How does a small helical protein hold on to a surface that is partly greasy and partly charged? That is the problem at this site on a nucleotidyltransferase domain-containing protein from a Chloroflexaceae bacterium. A helix offers tyrosine, methionine, alanine and isoleucine side chains, with acidic groups among them and a histidine nearby. A partner has to cover the nonpolar parts without stranding the polar ones.

The target sequence: MMVQVQYNFEYILAQNKALRPPLQEQRRARRARYDEARQLARDGAALLKAQFGIERVLLVGSLLHFEQFRLNSNINLAVWGLNSRDYVRAAHALQRFGSDILFDLGMMEQADPYLQMALEIEGLEL

The starting design, a 69-residue minibinder: MRKSEKARILFERWLEARASGDPEARRFSAILARIAESFYGLPFREYARGRSLEEAFRELVEEVAREER

All structures and shifts in binding described here come from computation, and none has been observed in an experiment. Each step changes the binder and is compared with the parent sequence, meaning the best design up to that point.

Is binding preserved in the R13M, R34M variant? Prediction: no, it is greatly reduced. In the parent, Arg13 on the first helix hydrogen-bonds to the target's Tyr114, while Arg34 on the second engages the target's Glu122 and Ile12 backbone. Methionine keeps much of arginine's length but has no charge or hydrogen-bond donors. The variant finds no reliable binding position, and either change could be responsible.

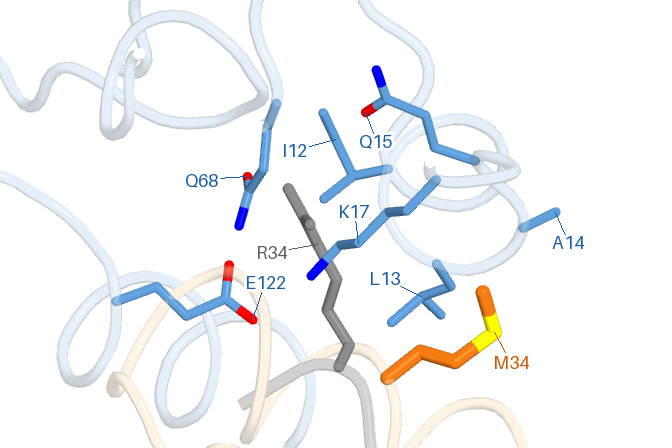
R34M laid onto the parent's pose near Ile12 and Glu122, with the old side chain gray, the new one orange and target residues blue. Throughout, dashed lines are the polar contacts of just the one model drawn; some don't hold up in repeat predictions, and the text doesn't count them.

With G41R, is binding tightened or loosened? Prediction: loosened a great deal. The binder's Gly41 sits in a loop with no lasting target contact, and with arginine there the complex becomes uncertain. The contacts do not explain why.

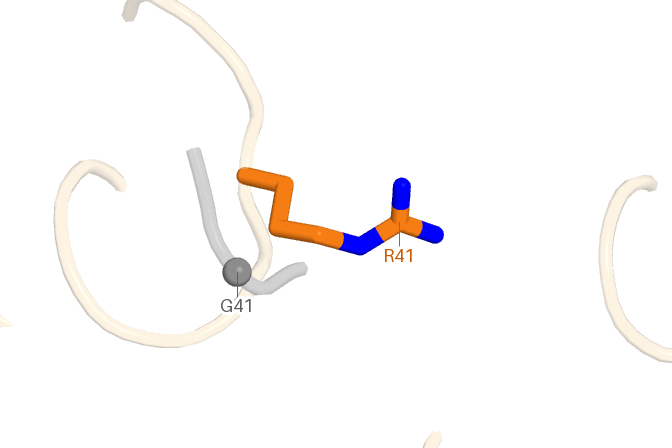
G41R, with no target residue close enough to be drawn.

What's the verdict on K3E? Prediction: unfavourable, with much weaker binding. Lys3, early in the first helix, rests against the target's Ile121. Glutamate is shorter and brings negative charge toward the target's Glu120, which may be why no dependable complex emerges.

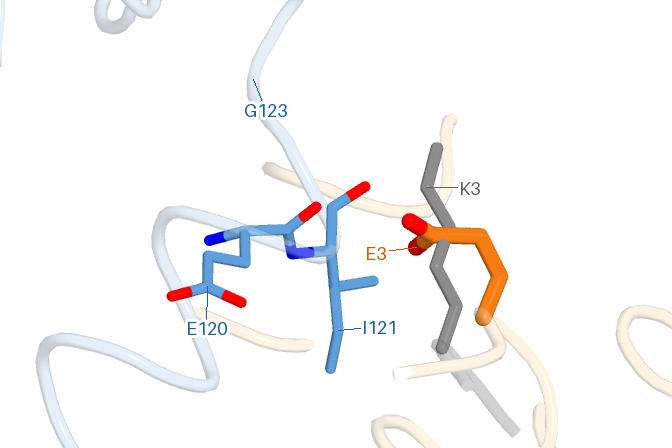
K3E laid onto the parent's pose beside Glu120 and Ile121.

Is the effect of A7M on affinity positive, negative, or null? Prediction: positive. Ala7 in the first helix only grazes the target's Ile121, whereas methionine lies against it, and the binder's Phe39 joins in. Better cover for this hydrophobic residue seems to outweigh the lost hydrogen bonds from binder Arg13 to Tyr114 and Arg34 to the Ile12 backbone. A7M enters the parent sequence.

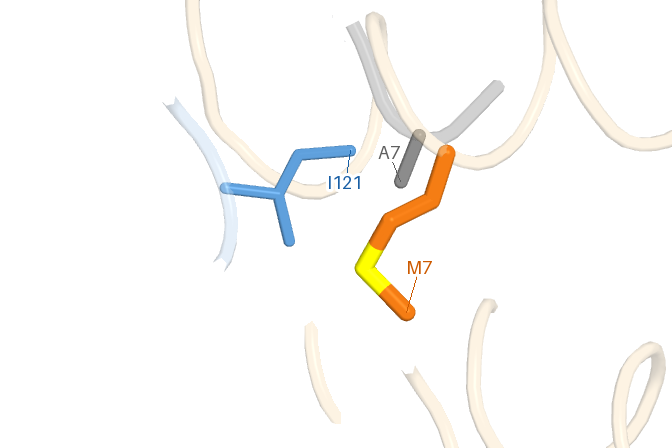
A7M next to Ile121.

Does the I9V, R13N variant gain or lose affinity? Prediction: it loses a great deal. Along the first helix, Ile9 touches the target's Met117 and Arg13 lies against its Tyr114. Both replacements are shorter and may fall short of these partners, but the variant cannot be placed reliably enough to tell.

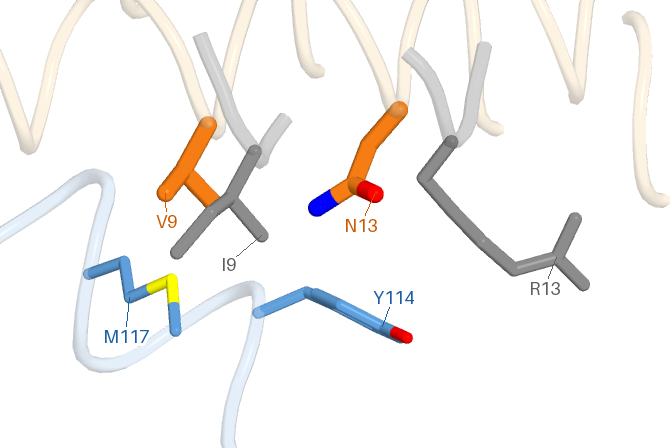
I9V and R13N laid onto the parent's pose by Tyr114 and Met117.

Is binding preserved with G41R, now that Met7 is present? Prediction: yes, essentially preserved. Where glycine had no stable partner, arginine touches and hydrogen-bonds to the target's His65. Binder Arg13 regains its bond to Tyr114, but Leu10 leaves the target's Met117 and Arg34 loses a bond to its Gln68. The gains and losses appear to cancel, and the parent stays.

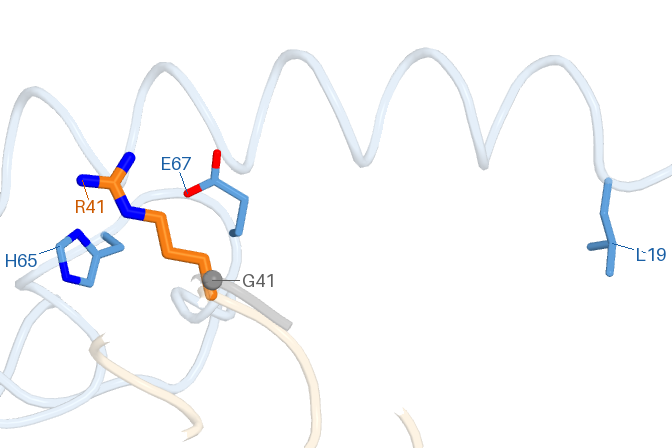
G41R with Leu19, His65 and Glu67.

With R34A, is binding tightened or loosened? Prediction: loosened, by the look of it. Arg34 forms a salt bridge with the target's Glu122 and a hydrogen bond with its Gln68. Alanine can make neither and merely brushes Glu122. As a lone change, this suggests that the arginine's polar contacts are worth having.

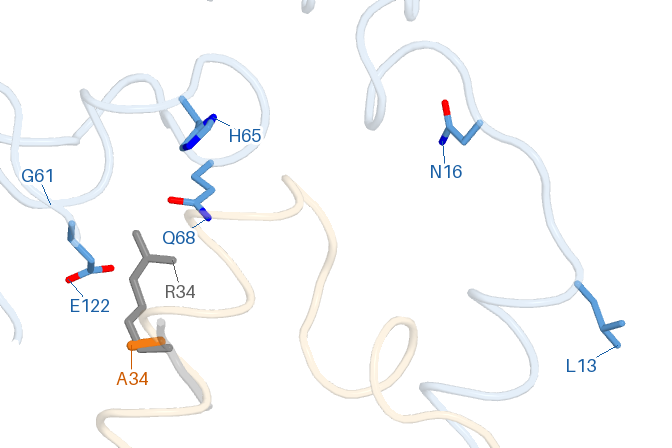
R34A with Gln68 and Glu122.

What's the verdict on F28N with I35F? Prediction: strongly unfavourable, with no settled complex. On the second helix, Phe28 meets the target's Tyr114, and Ile35 covers its Ala118 and Ile121. Asparagine gives up an aromatic contact, while phenylalanine may crowd a snug spot. Their effects cannot be separated.

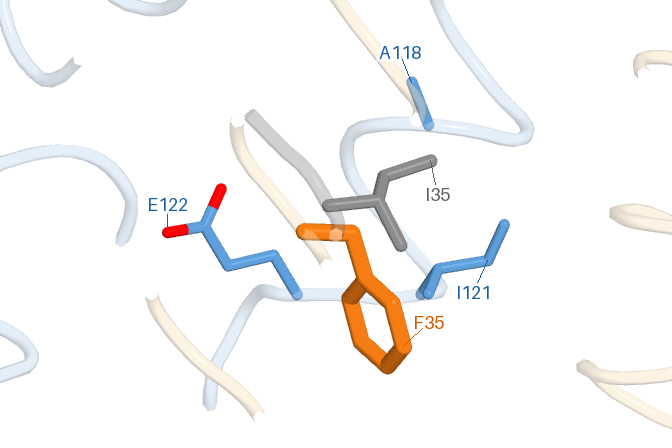
I35F laid onto the parent's pose against Ala118, Ile121 and Glu122.

Is the effect of R13M with E37R positive, negative, or null? Prediction: strongly negative for affinity. The binder's Arg13 leans on the target's Tyr114, and its Glu37, in the second helix, touches the target's Lys17. Arginine at 37 would put like charges together, a possible cause alongside the loss of Arg13. No trustworthy structure emerges to decide between them.

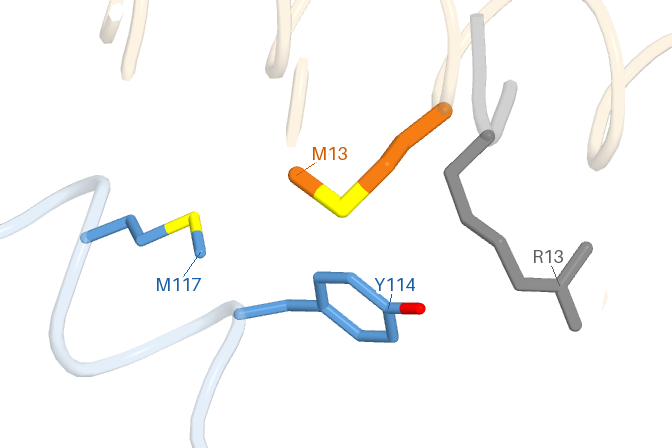
R13M laid onto the parent's pose near Tyr114 and Met117.

Does the R34Y variant gain or lose affinity? Prediction: it loses heavily, and its placement becomes uncertain. Tyrosine can donate a hydrogen bond, but it cannot replace the salt bridge to the target's Glu122. Its rigid ring may also fit poorly, which would explain why it fares worse than alanine.

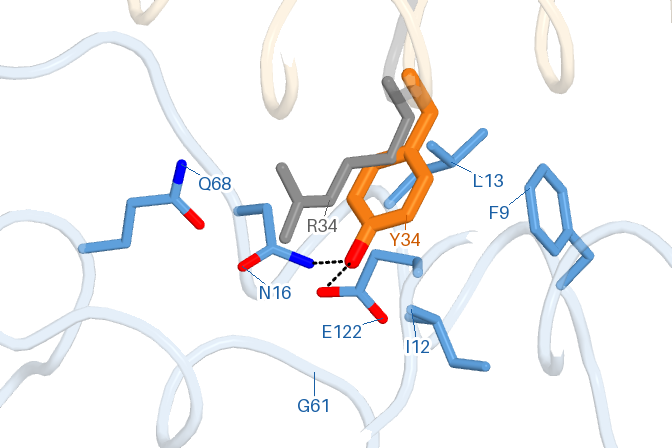
R34Y with Ile12, Gln68 and Glu122.

Is binding preserved in the V64L variant? Prediction: no, it is reduced. Val64, in the fourth helix, has no regular contact with the target, and leucine only just reaches its Ile121. The binder shifts, losing the salt bridge from Arg27 to the target's Glu10 and the bond from Arg34 to Gln68. Extra bulk here may disturb the fit indirectly.

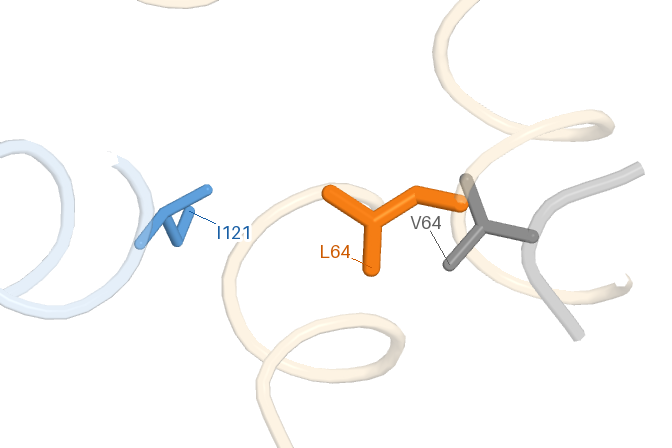
V64L near Ile121.

With K6M and F39Y, is binding tightened or loosened? Prediction: loosened sharply, leaving no well-defined complex. The binder's Lys6 runs along the target's Met117 and Ile121 and pairs its charge with Glu120, while Phe39 also touches Ile121. Methionine forfeits the salt bridge, and tyrosine adds a hydroxyl near a greasy contact. Either could be costly.

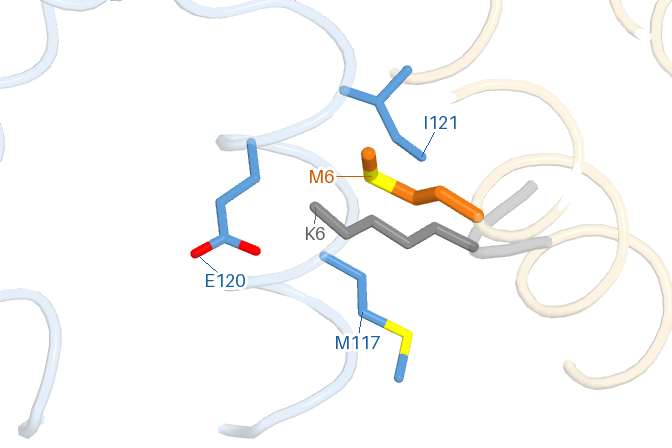
K6M laid onto the parent's pose beside Met117, Glu120 and Ile121.

What's the verdict on R27Y with I31L? Prediction: favourable, as binding improves. In the second helix, Arg27's salt bridges to the target's Glu10 and Asp112 give way to a tyrosine that touches and hydrogen-bonds to Asp112. Ile31 only skimmed the target's Leu13 and Ala118, but leucine nestles against Tyr114, Leu115 and Ala118. The binder shifts, and its Arg13 bonds to Tyr114 again. A closer fit is a plausible reason, though neither change can take the credit alone. Both enter the parent sequence.

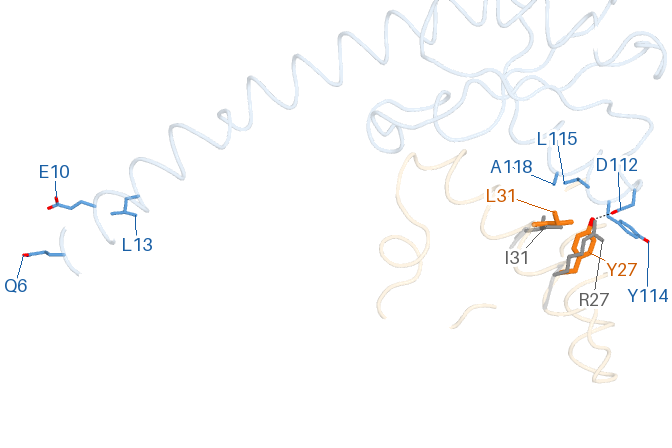
R27Y and I31L with Glu10, Asp112, Tyr114, Leu115 and Ala118.

Is the effect of G41R on this new parent positive, negative, or null? Prediction: positive for affinity. The binder's Gly41 now lies just within reach of the target's His65, Glu67 and Gln68. Arginine hydrogen-bonds to His65 and lies against both it and Glu67, while binder Ser38 trades its Glu122 contacts for a bond to His65. The earlier shift has probably brought the loop where a long side chain is useful. G41R is carried forward.

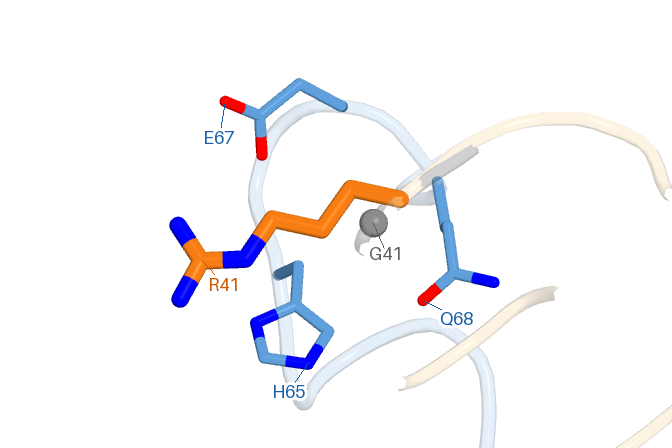
G41R with His65, Glu67 and Gln68.

Does the L31K variant gain or lose affinity? Prediction: it loses a great deal. Lysine still touches the target's Leu115 and Ala118 but drops leucine's contact with Tyr114, and binder Tyr27 no longer rests on Asp112. Placing a charge in this hydrophobic patch is the likely penalty.

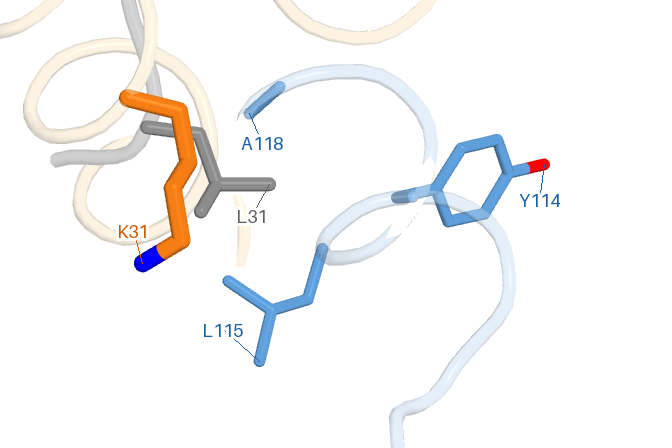
L31K among Tyr114, Leu115 and Ala118.

Is binding preserved in the L10F variant? Prediction: no, it is greatly reduced. Leu10, in the first helix, sits against the target's Tyr114, Met117 and Ala118. Phenylalanine keeps those neighbours and adds Ile121, but the binder moves and its Lys6 no longer lies against Glu120. The ring may be too large for the space, so touching more does not mean fitting better.

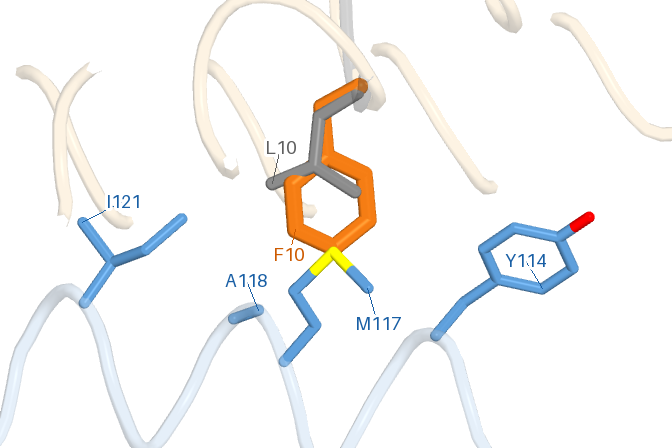
L10F with Tyr114, Met117, Ala118 and Ile121, the old binder laid onto the new pose.

With S38N, is binding tightened or loosened? Prediction: seemingly neither. At this second-helix position, asparagine keeps the backbone hydrogen bond to the target's His65 and swaps serine's side-chain bond for contact with Glu122. The exchange looks even, and the parent keeps serine.

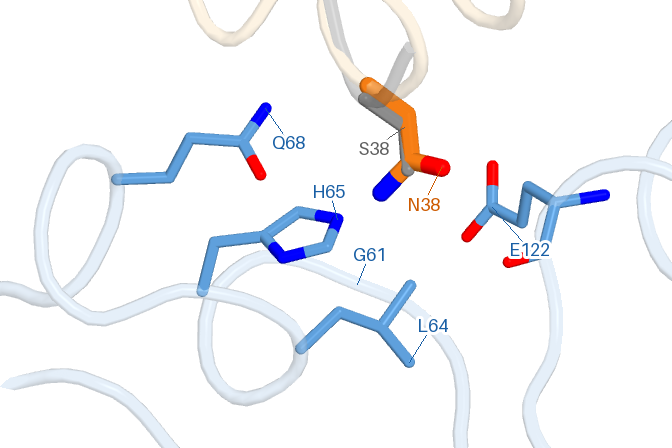
S38N with His65, Gln68 and Glu122.

What's the verdict on M7D with R13I? Prediction: unfavourable, with far weaker binding and no credible placement. Aspartate puts a charge where Met7 covered the target's Ile121, and isoleucine cannot make Arg13's hydrogen bond to the target's Tyr114. Both are plausible causes.

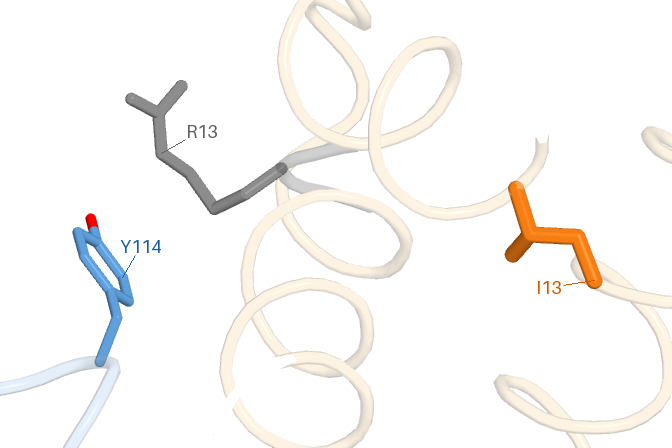
R13I laid onto the parent's pose beside Tyr114.

Is the effect of R34I with E37K positive, negative, or null? Prediction: strongly negative for affinity. Isoleucine hardly reaches the target's Glu122, so Arg34's salt bridge disappears. Lysine keeps Glu37's backbone bond to the target's Gln68. The missing bridge fits the other results at position 34, although the charge reversal at 37 may contribute.

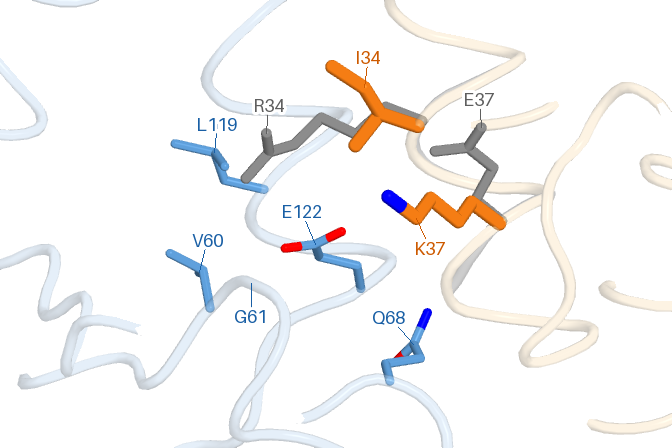
R34I and E37K with Gln68, Leu119 and Glu122.

The best design overall carries A7M, R27Y, I31L and G41R. It is predicted to bind far better than the starting design, and its interface is modelled with confidence.

Its sequence: MRKSEKMRILFERWLEARASGDPEARYFSALLARIAESFYRLPFREYARGRSLEEAFRELVEEVAREER

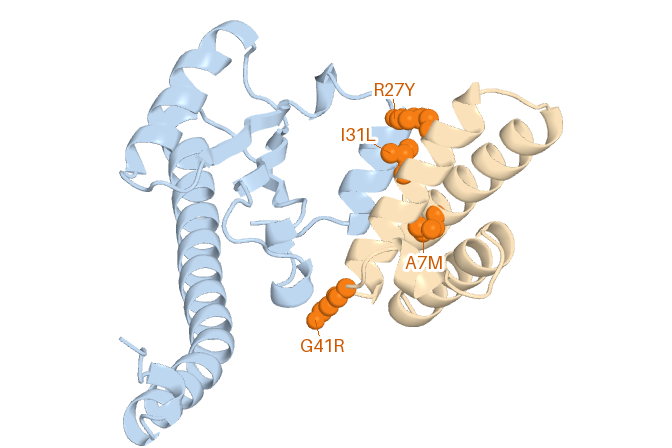
The final complex, with the target pale blue, the binder pale orange and the changed side chains as orange spheres.

So what does this target want? The predictions favour well-fitted hydrophobic side chains along its helix from Tyr114 to Ile121: methionine at binder position 7 and leucine at 10 and 31, supported by Ile9, Phe28 and Ile35. They disfavour extra bulk at 10 or 64 and a charge at 31.

Around that core, the predictions favour long, positive side chains. Binder Arg34 pairs with the target's Glu122 and Lys6 with Glu120, while Lys3 lies against Ile121 and should not become glutamate. Arg13 against Tyr114 also looks worth keeping, though it, like Lys6, is only ever changed alongside another residue. At the edges, binder Tyr27 suits the target's Asp112, and position 38 accepts serine or asparagine beside His65. Arginine at 41 is predicted to help only once the rest of the binder brings that loop close to His65 and Glu67.